Student: The target is the protein called "Transcriptional regulatory protein, C terminal", from Eubacteriales.

Target sequence: MNPIINRKQDILYKDLAVDLTAHRVSRAGHELLLTPREFALLAVLVTHCDTALSRSQLLEAAWGYAFIGESRTVDVHINRLRRKLGLQNDIQTVYKVGYRLNSAN

Starting nanobody: QLQLVESGGGLVQPGGSLRLSCEASGFAVSEAISYWYRQAPGKQRELVAFILASGSTGYADSVKGRFTISRDNAKNTVYLQMNSLRPEDTAIYYCVTLRTIGGSLNIYWGKGTPVTVSS

The two are predicted to dock like this:
Amino acid sequence: MNPIINRKQDILYKDLAVDLTAHRVSRAGHELLLTPREFALLAVLVTHCDTALSRSQLLEAAWGYAFIGESRTVDVHINRLRRKLGLQNDIQTVYKVGYRLNSAN
Amino acid sequence: QLQLVESGGGLVQPGGSLRLSCEASGFAVSEAISYWYRQAPGKQRELVAFILASGSTGYADSVKGRFTISRDNAKNTVYLQMNSLRPEDTAIYYCVTLRTIGGSLNIYWGKGTPVTVSS
């Protein structure tokens, strides 16, 4: 018996397929290489689509509750995701709040 | 083995209230991110609310001021208080968790509980 109580699910964000089980992201069948922290941040953004998250919320969600670090680490990783995934127009800096991944531009 | 059991859905008139419950087993909700998502017929799943391990919360714009996510760590249960319900809130509501274990992300979806808002 394989009682899978929850559903494993790829999340589609526009032309990106985010495989949370395999920890992989692809575009048109081609894998885009992310570090584990870049992938964790992407996963947090796609699961909170259209909702702005503060830097401290992003730090906690992607780095973990017990992580002790600076919020500008989030800024560095956001810039990496924008470049690596071409999300410059999709990951919005929300002034004095944080970041939001938008379903529409 | 992880388990999320949603309850509290049903039929309600516009302007009414419901409280959804999500009882978790196999992990502590205090150490996870918990979400409520919903999916209306013919639409994509959308985020409704979230609560971080720290207790910090957030909401979709469409439900701000009407819905409240909360957590009872002793009961290992996450709640969604839904007030001032509207027909457009009709959907299947899913409890969802995201956990980071040893650098690995794990997302788990409950089976869902239907909510119908109609006169």

Tutor: All the structures and binding effects we discuss are computed predictions, not measurements.

Student: Numbering each chain sequentially, could F50->A cost the binder some of its grip?

Tutor: Yes, the predicted grip loosens greatly. F50, in CDR2, lies against the target's H48 and L53. Alanine keeps only a methyl group, which probably cannot span that surface, and the variant has no reliable bound arrangement. The starting design remains the parent, the best so far.

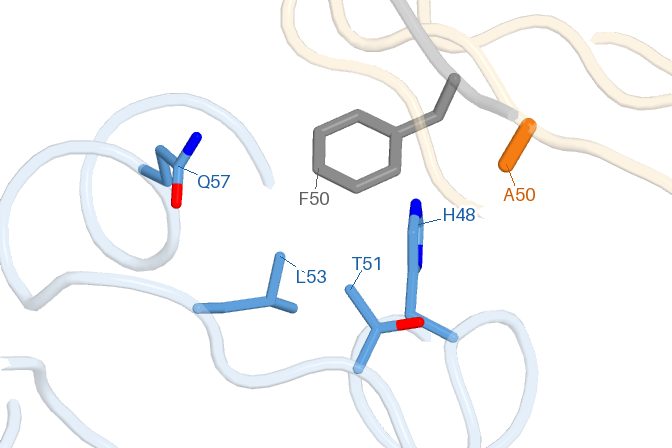
F50->A beside target H48, T51, L53 and Q57, with the old side chain gray, the new one orange and target residues blue. Dashes in these pictures mark polar contacts in a single prediction; a bond that most other predictions lack is treated as absent in the text.

Student: What does L105->F do to binding?

Tutor: It strengthens predicted binding. In CDR3, leucine touches target F39 and A40, while its backbone hydrogen-bonds to target H23. Phenylalanine keeps all this and reaches target A43, so the larger ring seems to cover this nonpolar helical patch better. Elsewhere, binder W109 meets target K8, and binder A53 leaves target Y65. This variant becomes the parent.

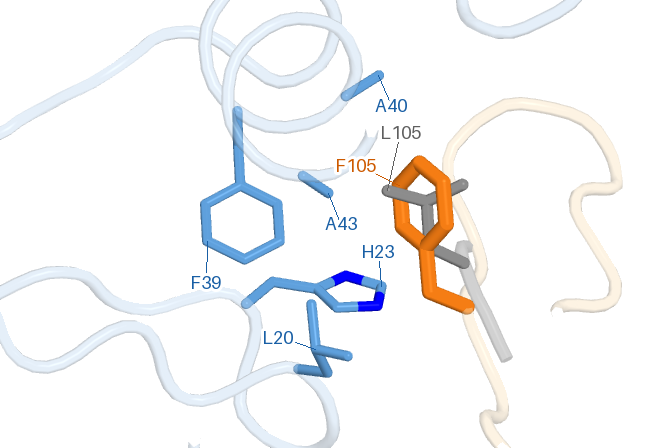
L105->F with target L20, H23, F39, A40 and A43.

Student: Is F50->L expected to raise or reduce affinity?

Tutor: It is expected to reduce it sharply. In this parent, the ring contacts target H48, T51, L53 and Q57, whereas leucine gives no dependable docking. Being hydrophobic is apparently not enough here, and F50 stays.

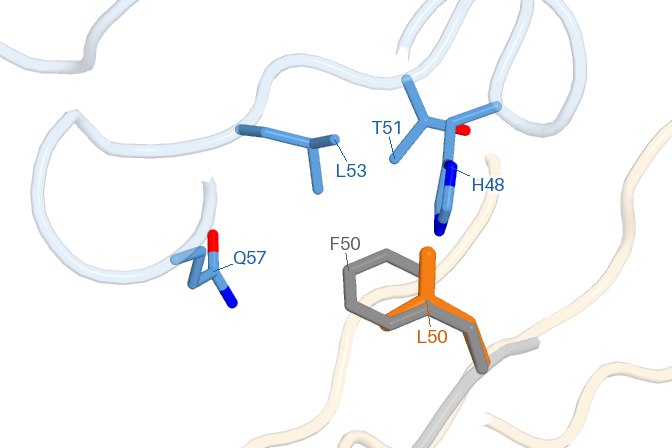
F50->L with target H48, T51, L53 and Q57.

Student: Suppose I claim that Y35->Q binds better than the parent. Do you agree?

Tutor: I disagree; it is predicted to be about equal. This CDR1 tyrosine hydrogen-bonds to target T47 and rests against both T47 and H48. Glutamine bonds to the T47 backbone and to H48, which it still leans on. With smaller contacts shifting elsewhere too, the new polar bonding may offset the lost ring. The parent keeps Y35.

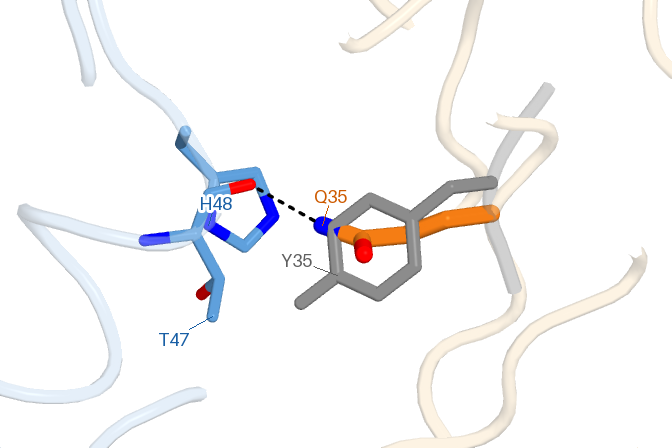
Y35->Q with target T47 and H48.

Student: Does Y108->W strengthen or weaken the complex?

Tutor: Neither, as modelled. The CDR3 tyrosine touches target R7, while tryptophan finds no lasting partner. Binder R45 and W109 also part from target K8, removing a like-charge approach and a packing contact. These contacts may be minor, or their losses may cancel. Y108 stays.

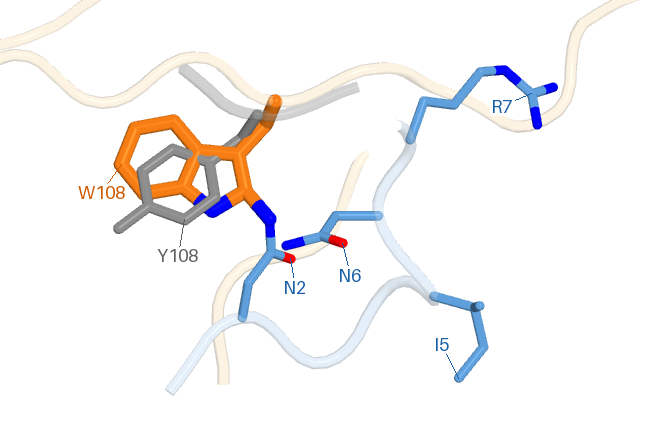
Y108->W with target N2, I5, N6 and R7.

Student: Could F50->S loosen the binder's hold?

Tutor: Yes, the computed hold is far weaker, with no convincing placement on the target. Small, polar serine presumably cannot replace the ring's broad contact with target H48, T51, L53 and Q57. The parent is unchanged.

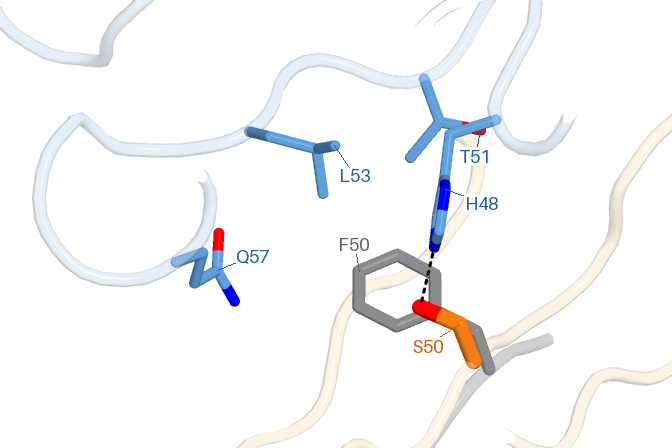
F50->S with target H48, T51, L53 and Q57.

Student: What happens to binding with L98->I?

Tutor: Predicted binding weakens greatly. L98 in CDR3 only grazes target T47, yet isoleucine leaves the binding mode uncertain. Direct contacts don't explain that. Branching closer to the backbone might disturb the loop's shape, but that is conjecture. L98 is retained.

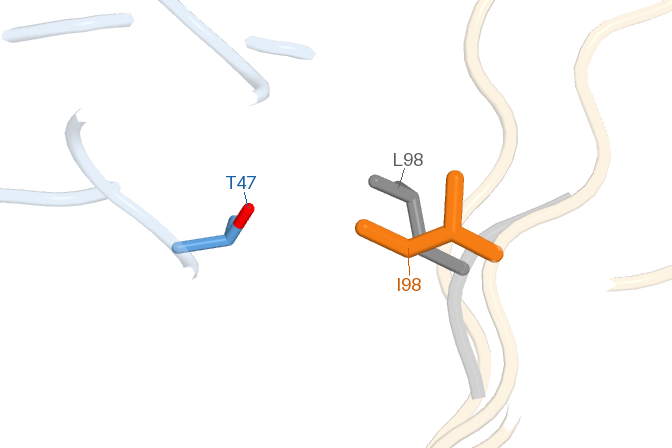
L98->I with target T47.

Student: Should we expect F50->P to enhance or reduce affinity?

Tutor: Expect a large reduction. No well-defined complex replaces the one in which F50 covers target H48, T51, L53 and Q57. Proline removes the aromatic ring and also a backbone hydrogen-bond donor, so it may upset the local fold as well. It is not kept.

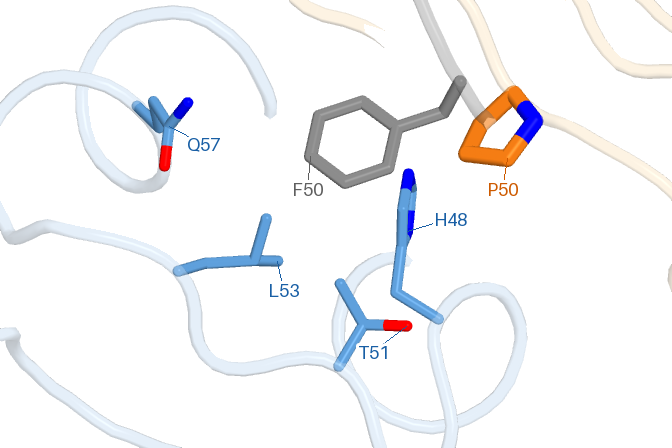
F50->P with target H48, T51, L53 and Q57.

Student: My claim is that A53->K beats the parent. Agree or disagree?

Tutor: Agree, it is predicted to bind better. The backbone of this CDR2 alanine hydrogen-bonds to target E60, whereas lysine only brushes that residue, so the local contacts don't explain the gain. Its positive charge may favor lying near the glutamate. Elsewhere, binder F105 gains target L20, binder R45 and W109 leave target K8, and binder Y108 leaves target R7. This is the new parent, carrying L105->F/A53->K.

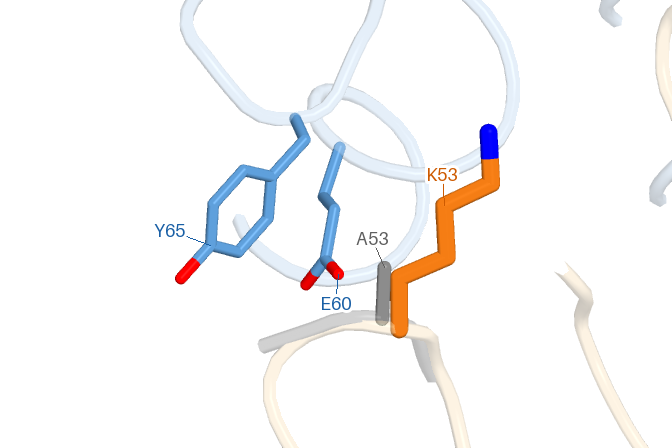
A53->K with target E60 and Y65.

Student: Does G103->E make the complex stronger or weaker?

Tutor: Neither, by prediction. Glycine and glutamate at this CDR3 position both hydrogen-bond to target H23 through the backbone. The added side chain makes no new contact, which probably explains the indifference. G103 stays.

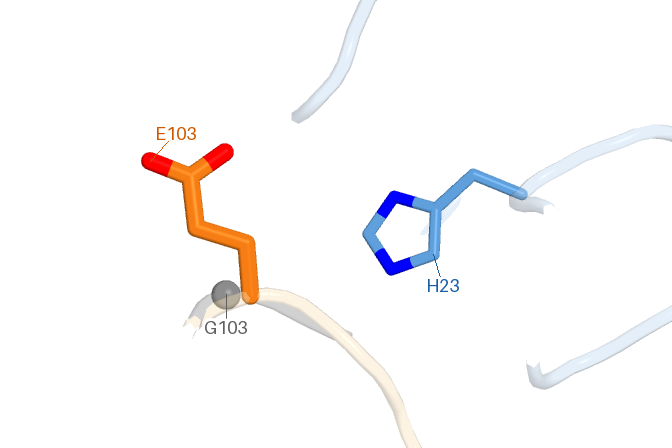
G103->E with target H23.

Student: Could F105->A cost the binder some grip?

Tutor: Yes, a great deal of its modelled grip. The ring lies against target L20, H23, F39, A40 and A43, and with alanine the binder cannot be placed reliably. Alanine could in principle still make the backbone bond to H23, so the side chain's bulk seems to be what matters. F105 remains.

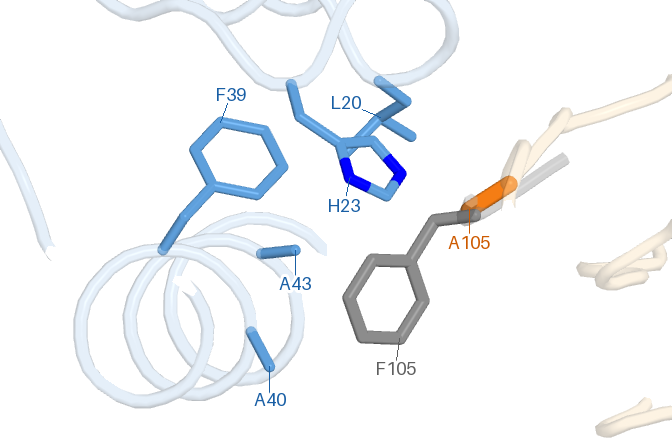
F105->A with target L20, H23, F39, A40 and A43.

Student: How does I33->M affect binding?

Tutor: Predicted binding holds steady. Isoleucine in CDR1 touches target H48 and A61, and methionine keeps only A61. Binder Y35 also loses its hydrogen bond to target T47, and binder F105 its contact with target F39. The interface seems able to absorb these losses, but the parent keeps I33.

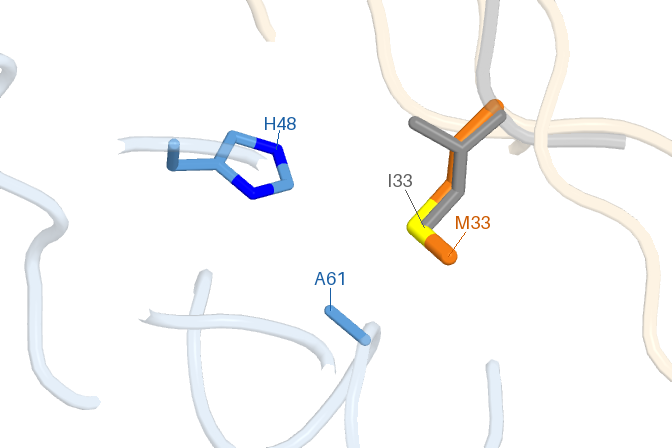
I33->M with target H48 and A61.

Student: Is K53->S expected to be affinity-enhancing or affinity-reducing?

Tutor: Expected to be strongly reducing. Serine hydrogen-bonds to target E60, which lysine hardly touches, so an extra bond does not guarantee a better design. The positive charge is gone and binder F105 loses target F39. Yet the earlier alanine is uncharged too, and the methionine variant tolerates losing F39, so the size of the drop is unexplained. K53 stays.

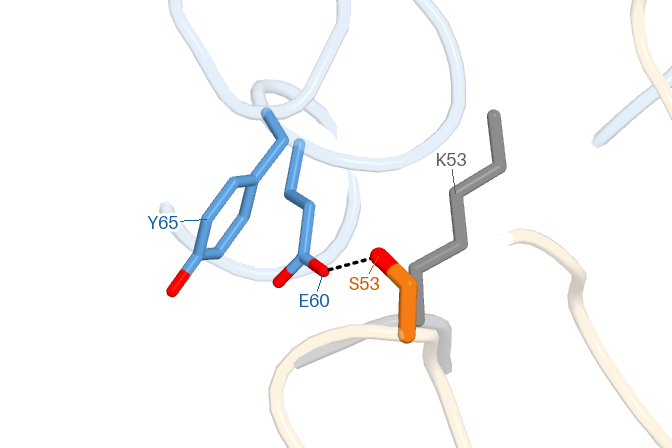
K53->S with target E60 and Y65.

Student: Say I claim that F50->L improves on the parent now that it carries K53. Do you agree?

Tutor: No, it is again predicted to bind far worse. The ring still covers target H48, T51, L53 and Q57, and leucine still yields no trustworthy complex. The lysine does not compensate, and F50 is kept.

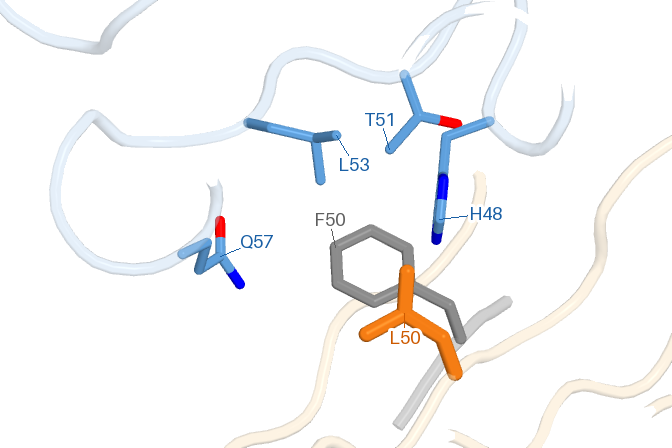
F50->L with target H48, T51, L53 and Q57.

Student: Does I107->Y strengthen or weaken the complex?

Tutor: It greatly weakens the modelled complex. Isoleucine in CDR3 rests on target L20, while the tyrosine variant has no clear docking position. A long, rigid ring with a polar tip may not fit the space. The parent stands.

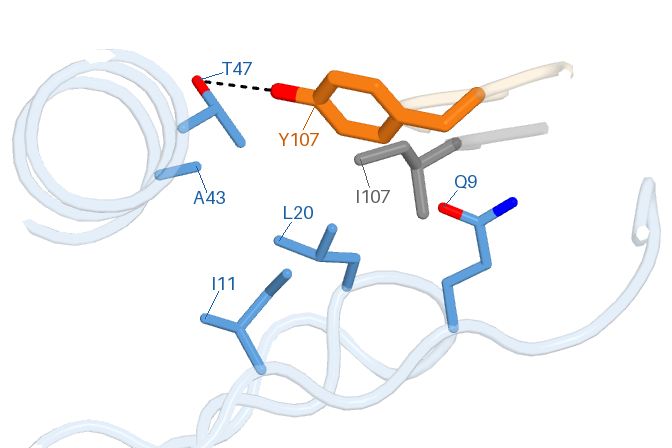
I107->Y with target Q9, I11, L20, A43 and T47.

Student: Could F50->Y loosen the grip?

Tutor: Yes, the predicted grip loosens severely. Tyrosine adds only a hydroxyl to the ring that meets target H48, T51, L53 and Q57, yet no reliable binding mode emerges. Perhaps that hydroxyl is crowded, or buried without a partner. F50 stays.

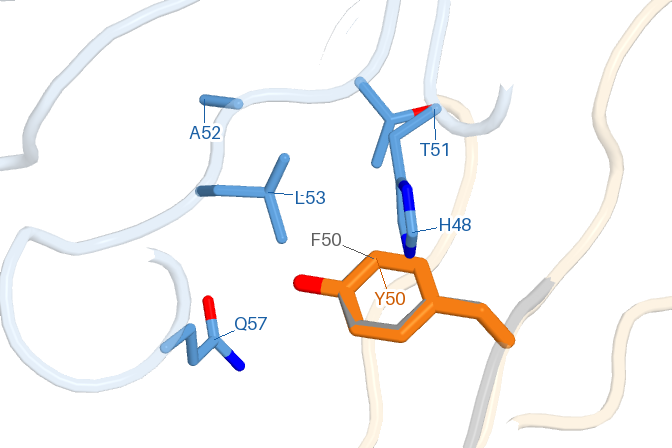
F50->Y, laid onto the earlier design's pose, with target H48, T51, A52, L53 and Q57.

Student: What does I107->L do to binding?

Tutor: It strengthens computed binding. Leucine keeps the contact with target L20, adds target I11, and makes a backbone hydrogen bond to target Q9. It is the same size as isoleucine but branches farther out, which may let it settle into this nonpolar patch without tyrosine's bulk. The mutation is carried forward.

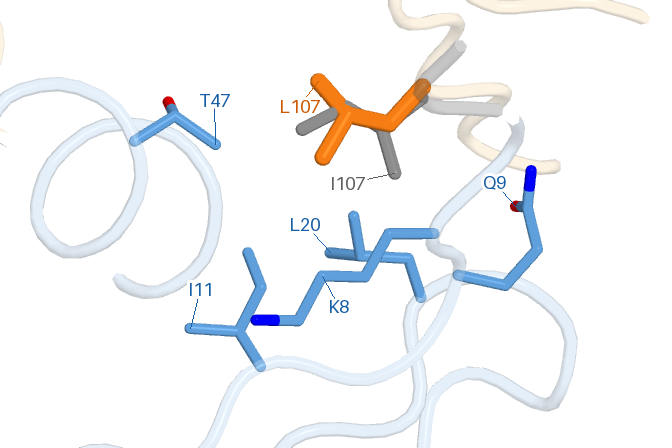
I107->L with target K8, Q9, I11, L20 and T47.

Student: Which variant ranks best overall?

Tutor: The one carrying A53->K/L105->F/I107->L. It is predicted to bind far better than the start, and its interface is modelled with confidence.

Its sequence: QLQLVESGGGLVQPGGSLRLSCEASGFAVSEAISYWYRQAPGKQRELVAFILKSGSTGYADSVKGRFTISRDNAKNTVYLQMNSLRPEDTAIYYCVTLRTIGGSFNLYWGKGTPVTVSS

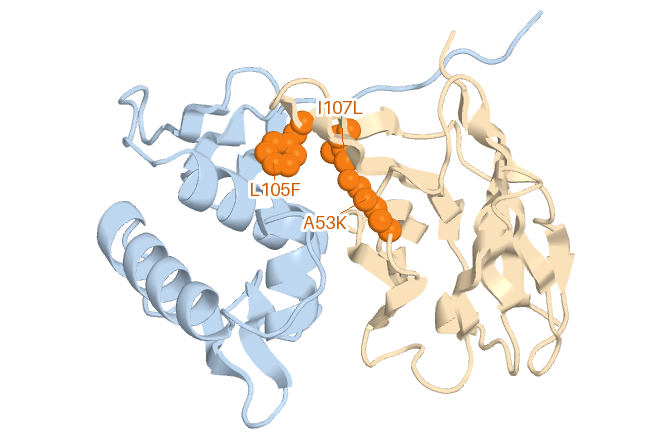
The whole final complex, with the target pale blue, the binder pale orange and the side chains that differ from the start as orange spheres.

Student: So what does this target want from a binder?

Tutor: The predictions favor closely fitted hydrophobic side chains in two regions. In CDR2, they favor phenylalanine at 50, against target H48, T51, L53 and Q57. In CDR3, they favor phenylalanine at 105, across target L20, H23, F39, A40 and A43, and leucine at 107, against target I11 and L20.

Around these, the modelled binder hydrogen-bonds to target H23, T47, Q57 and E60. Lysine is the best residue tried at binder position 53, and leucine is preferred to isoleucine at 98, though neither reason is clear. Binder positions 33, 35, 103 and 108 each tolerate the one alternative tried, without gain.

The predictions argue against replacing the binder's F50, even with leucine or tyrosine, and against alanine at 105, tyrosine at 107, serine at 53 and isoleucine at 98.